Designing a minibinder against a bacterial death domain-containing protein

A proline stands at the center of this binding site, the second of a consecutive pair in a surface loop. Its ring is nonpolar, and its backbone nitrogen has no hydrogen to donate. The site also takes in a second proline-bearing loop and parts of nearby helices. The target is a death domain-containing protein from Betaproteobacteria, possibly just one domain of it, and the binder has 63 residues.

Target sequence: MNQLILDDKTIRKSLIKRLSQQSPAPKALLEELRVHNGNAIADVVTVHSAAHCYEIKGETDSIYRILRQSRYFDLVFERITLVTVARHTDNALRLAPPHWGIMVAKQRSEEISISHVRAASLSPLFDKRLALLTLWKSEMVEVAGDSTIEKPEKLNRSELSDILASMLSKDSVNKSIGEKLKSRNS

Starting binder: MWELEVNFDKNPLFAAVVMYYYYVFEGGDDKEKFKEFLVKKKGVSPSLVDKAIKQYEKMYLGL

Folding the sequences together gives this model.
Amino acid sequence: MNQLILDDKTIRKSLIKRLSQQSPAPKALLEELRVHNGNAIADVVTVHSAAHCYEIKGETDSIYRILRQSRYFDLVFERITLVTVARHTDNALRLAPPHWGIMVAKQRSEEISISHVRAASLSPLFDKRLALLTLWKSEMVEVAGDSTIEKPEKLNRSELSDILASMLSKDSVNKSIGEKLKSRNS
Amino acid sequence: MWELEVNFDKNPLFAAVVMYYYYVFEGGDDKEKFKEFLVKKKGVSPSLVDKAIKQYEKMYLGL
């Protein structure tokens, strides 16, 4: 008899393994990423060209909790996917924002398989400035390094994120964030 | 909130569905008021708003 309970921790381990084995592999994978000035914490984030947030709700969780944080994630990430379990799937489809992806974890013998119910669409709420605030000030200063910004280290995070968002395209913002998130792996 | 900046460029119907989702999520219950807002403040066509509300109803209410 298999004793695996599909709780958040168990699902997270399998999800990270699956995401790390993508082809191509993500250039960054982080856990517990603080966003929106600490108003939300993303469970798992991968970066290829832009950040993709994966939120996990296992068998012991309430699916209704996604409602508290969904707006914050929509502002910061290009894509968001809810990763849950079979018995929550109908509620996930009724409750998650329409652009969120949905994946389902199931126990297959001694292993956990994760499959798509619905692919993520790009968030129409993505905001360059709020996404840039995921970075530490020092990282934003490095992003500003080749720009015309004079003495970027003298600006606060709010000023710096405003200016960078006004200067950079969405693609450049996503690329810059991805590079800094990759570098955090110390 | 109505201050959210929503990108309508690539898929305006879907963007309207997302806006209506959040309108209802925050307690909105007046389809005509929502429609007036999107038409007047965001410049979307009235028929697009009608389609977005119907798509929401199919997705979330089983209609």

All structures here come from modelling, and every effect on binding is a prediction from those models rather than a measurement.

The central proline is the target's P98. Binder residues F14, V17, V18 and Y21 of helix 1 gather around it, joined by M59 and Y60 of helix 3. Farther along helix 1, Y22 and F25 meet the target helix running from L67 to D74, while the binder's N-terminal loop lies along target P124 and L125. Each mutant below carries one replacement in the binder and is compared with the parent, the best design up to that point.

The Y21S mutant is predicted to be very harmful to binding. In the parent, this helix 1 tyrosine covers target A96, P97 and P98 and hydrogen bonds to the backbone of L95. With serine, the binder has no reliably modelled position on the target. Serine keeps a hydroxyl, but is probably too short to reach that backbone or cover the prolines.

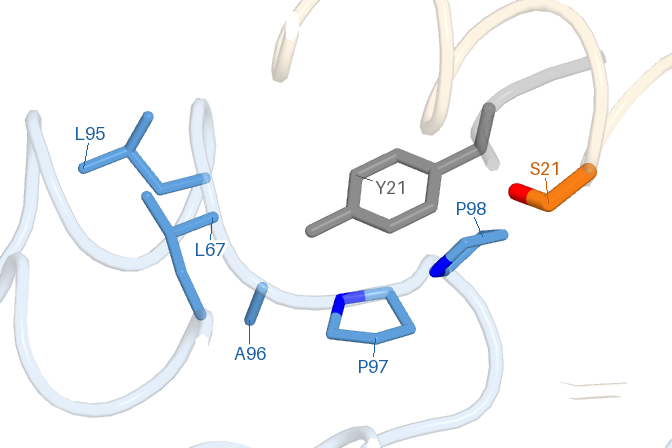
Y21S beside target L95, A96, P97 and P98, with the old side chain in gray, the new one in orange and target residues in blue. These views use one predicted model apiece and draw its polar contacts as dashes; the text goes by what most predictions agree on, which may be fewer bonds.

In helix 3, Y60H is predicted to be harmful. The tyrosine rests against target R94 and P98 and hydrogen bonds to the backbone of A96. Histidine bonds to the backbone of R94 instead and loses the packing, suggesting that the smaller ring cannot span the same surface.

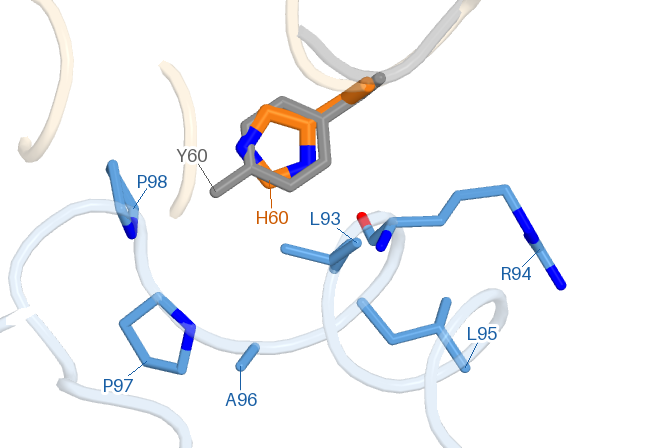
Y60H with target residues L93 through P98.

Y60F, at the same position, is predicted to be strongly harmful, and no dependable complex emerges. Phenylalanine differs from tyrosine only in lacking the hydroxyl, so the bond to the target's A96 backbone is probably an important anchor.

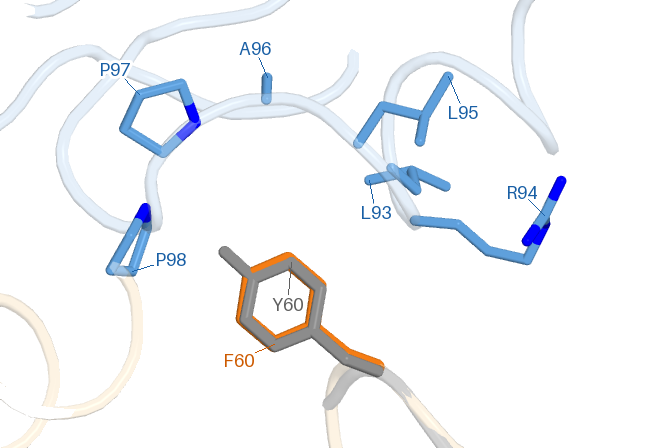
Y60F laid onto the parent's pose, near target R94, A96 and P98.

Prediction makes L4F very harmful as well. The leucine, in the N-terminal loop, touches target R71 and L125, whereas the mutant's placement is uncertain. Both side chains are hydrophobic, so the difficulty may be the bulk or flat shape of the ring.

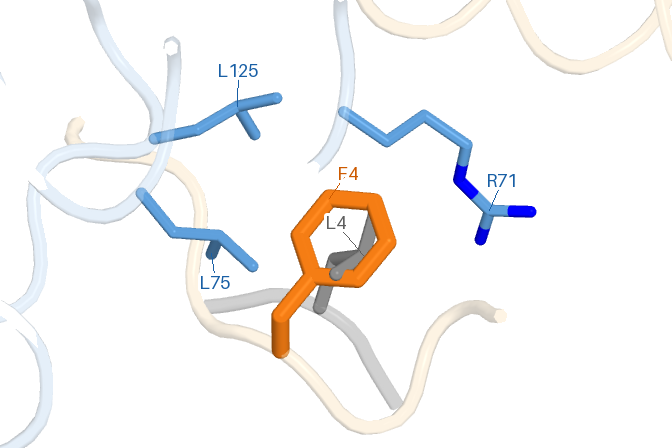
L4F near target R71, L75 and L125.

The Y60D replacement is predicted to be severely harmful, leaving no trustworthy pose. A negative charge might seem a good partner for target R94, but aspartate has no ring to lay against P98 and normally cannot donate a hydrogen bond. Together, the mutants at position 60 suggest a need for both a ring and a donor, with histidine a partial substitute.

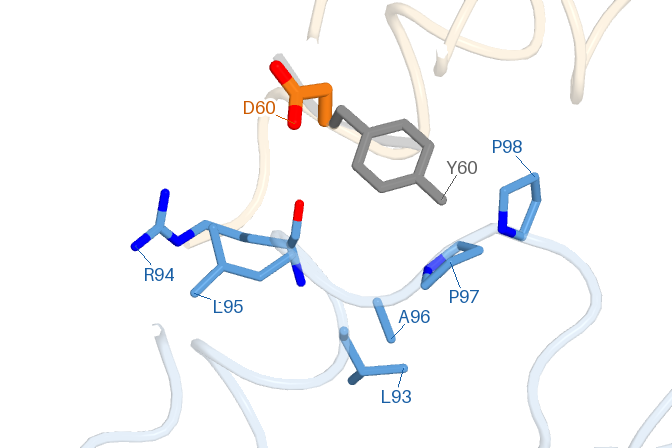
Y60D laid onto the parent's pose, near target R94, A96 and P98.

Back in helix 1, V18T is predicted to be highly harmful. The valine sits among target P98, H99 and P124, where the target's loops meet, and the mutant cannot be placed with confidence. Threonine has nearly the same shape but swaps a methyl for a hydroxyl, which is probably costly to bury here.

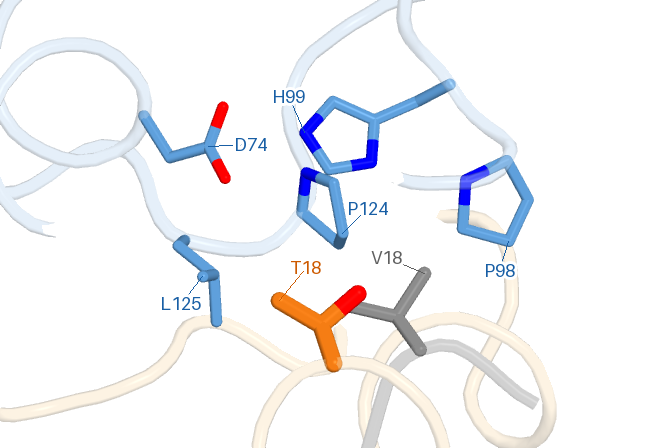
V18T among target P98, H99, P124 and L125.

The Y21W mutant is predicted to be very helpful. Like tyrosine, tryptophan covers target A96, P97 and P98 and hydrogen bonds to the backbone of L95, and in this model it also bonds to the backbone of A96. Binder Y22 now fits against target S70 and adds hydrogen bonds to the backbones of S70 and R71. Aromatic faces stack well on proline, so the broader indole, with its NH donor, plausibly supplies more of what serine lacks. This mutant becomes the parent.

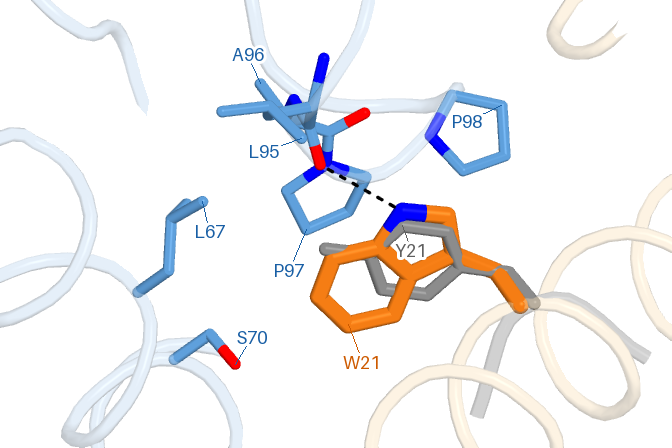
Y21W beside target L67, S70 and the stretch from L95 to P98.

Reversing a charge with K10D is predicted to be harmless, with no real gain either. This loop lysine has no persistent target contact, and aspartate only grazes target K170. So marginal an encounter between opposite charges apparently adds little, and K10 stays.

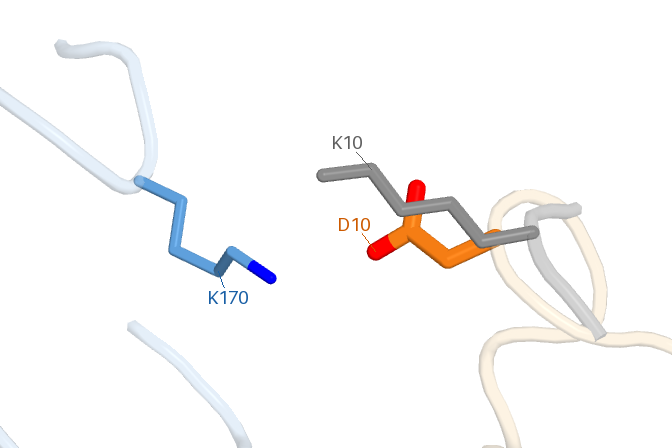
K10D with target K170.

Made in the parent that carries W21, V18T is again predicted to be very harmful. This time the contacts can be read: threonine retains target P124 but loses P98 and H99. The tryptophan evidently does not make up for a polar group at position 18.

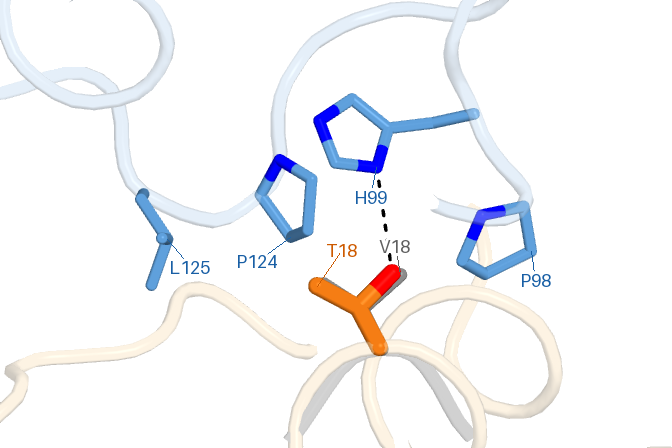
V18T near target P98, H99, P124 and L125.

The loop replacement D29S is predicted to be strongly harmful. Neither aspartate nor serine keeps steady contact with the target, so direct contacts do not explain the result. Elsewhere, binder W21 gains contact with target L67, while Y22 loses its packing and side-chain hydrogen bond with S70 and its bond to the R71 backbone. The aspartate may help hold the neighboring helix in position.

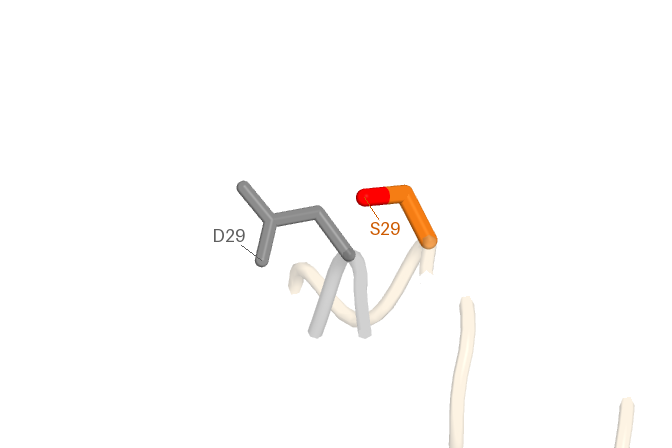
D29S, with no target residue close enough to be drawn.

For F14H, the predicted effect is very harmful. This helix 1 phenylalanine lies against target P98, H99 and S121, and the histidine mutant finds no convincing pose. Histidine is also aromatic but much more polar, which suggests that the spot needs a hydrophobic surface.

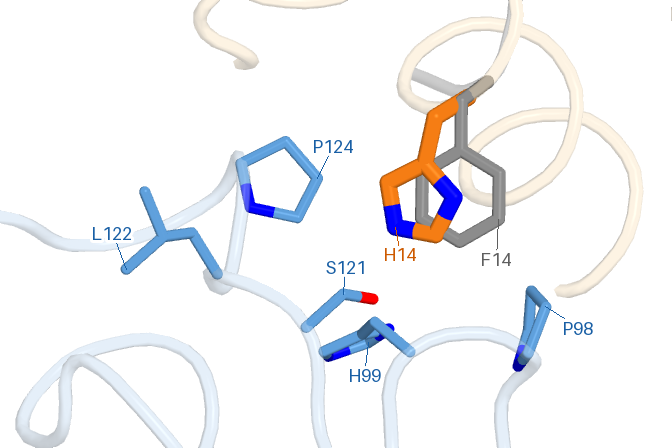
F14H near target P98, H99, S121 and P124.

Y22N is predicted to be severely harmful. From helix 1, the tyrosine hydrogen bonds to target S70 and D74 and to the backbones of S70 and R71, while nestling against S70, R71 and L125. The mutant's binding mode is unresolved. Asparagine can form hydrogen bonds, but probably lacks the reach and surface to bridge the target's helix and loop.

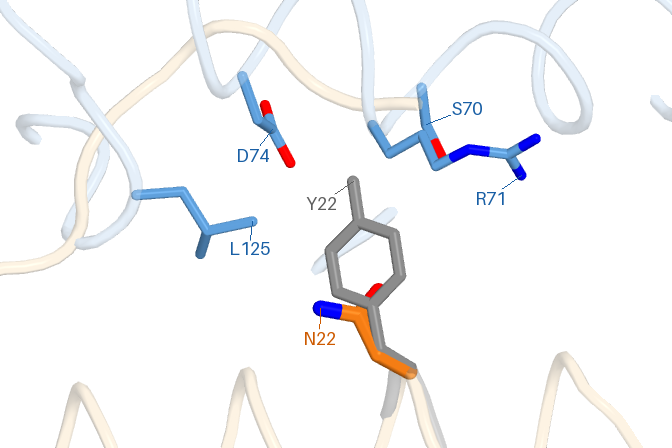
Y22N laid onto the parent's pose, near target S70, R71, D74 and L125.

The F14L replacement is predicted to be helpful. Leucine keeps the contacts with target P98 and H99 and gives up S121. Binder A15 comes to rest on target P124, while F25 loses a contact with R68. A smaller side chain that is still hydrophobic may let this end of helix 1 settle closer, and the ring appears dispensable. This mutant, carrying L14 and W21, becomes the parent.

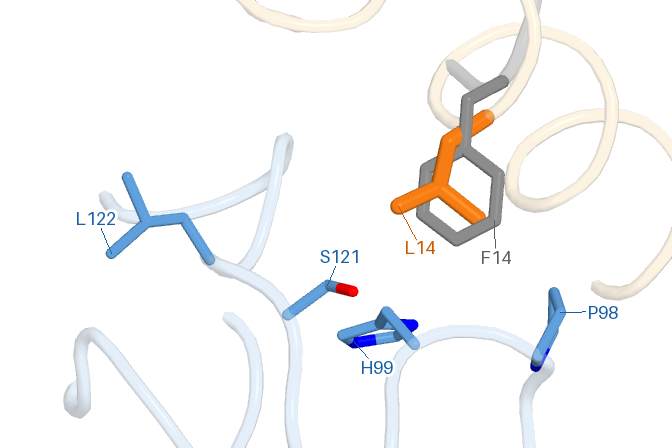
F14L beside target P98, H99, S121 and L122.

In the N-terminal loop, N7L is predicted to be very harmful, and the complex is no longer well defined. The asparagine meets target P124 through a hydrogen bond between backbones, which leucine could in principle keep. The contacts therefore leave the loss unexplained, although asparagine may favor a loop shape that leucine does not.

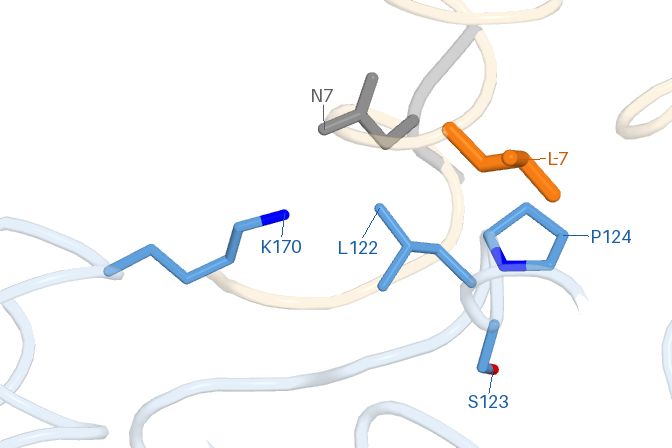
N7L laid onto the parent's pose, near target L122, S123, P124 and K170.

Nearby, E5K is predicted to be harmless, neither improving nor weakening the design appreciably. Glutamate and lysine both merely brush target P124 and L125, so the side chain probably faces solvent, where either charge is acceptable. The parent keeps E5.

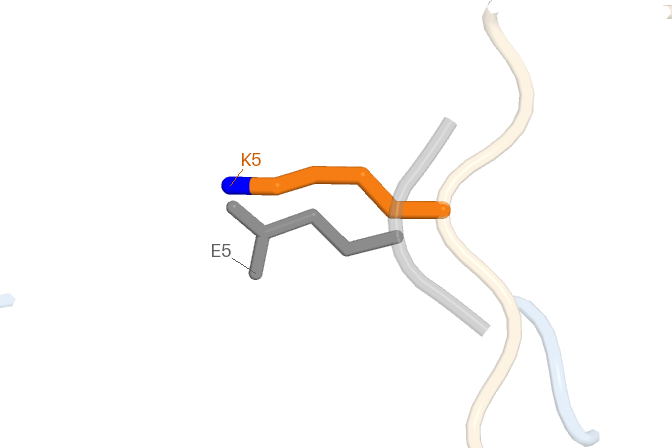
E5K, with no target residue near enough to appear.

The L14I mutant is predicted to be harmful. Leucine sits firmly against target P98 and H99, whereas isoleucine loses P98 and only skims H99 and S121. Binder N7 gains packing against P124, without making up the difference. Because these side chains are isomers, shape is the likely cause: isoleucine branches next to the backbone, and both reaches differently and suits a helix less well. L14 is retained.

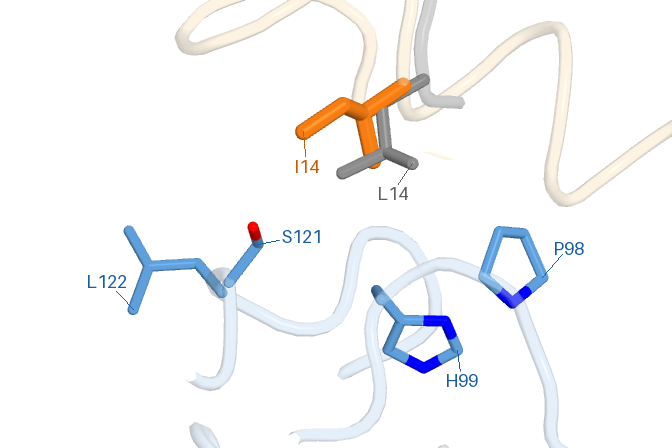
L14I beside target P98, H99, S121 and L122.

The best design overall combines Y21W and F14L. It has a confidently modelled interface and is predicted to bind far better than the starting design.

Final binder: MWELEVNFDKNPLLAAVVMYWYYVFEGGDDKEKFKEFLVKKKGVSPSLVDKAIKQYEKMYLGL

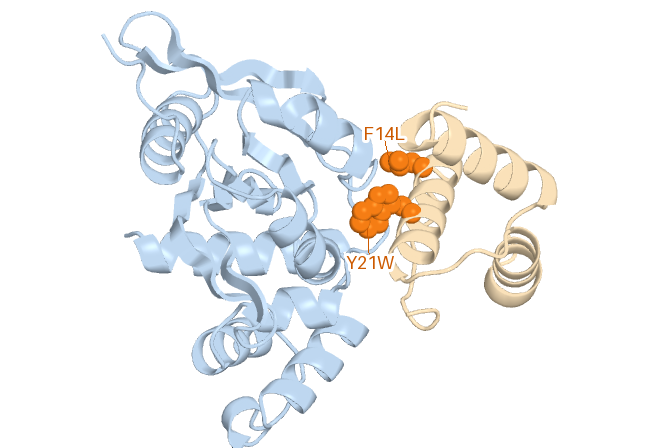
The whole final complex, with the target in pale blue, the binder in pale orange and the side chains that differ from the start as orange spheres.

The predictions favor a binder that surrounds target P98 with well-fitted nonpolar side chains and hydrogen bonds to the backbone just before it. Binder position 21 does best with tryptophan and position 60 with tyrosine, each combining a ring with a donor. Position 14 prefers leucine to phenylalanine or isoleucine, and position 18 prefers valine to its polar look-alike. Tyrosine at 22 ties in target S70, R71 and D74, while L4, V6 and N7 hold the loop at P124 and L125. V17, F25 and M59 also make contact, but remain untested.

The same predictions argue against shortening the aromatic residues at 21, 22 and 60, removing the hydroxyl at 60, adding polarity at 14 or 18, or placing phenylalanine at 4. Charge reversals at 5 and 10 are tolerated, but N7 and D29 are best kept, even though their side chains have no obvious partner on the target.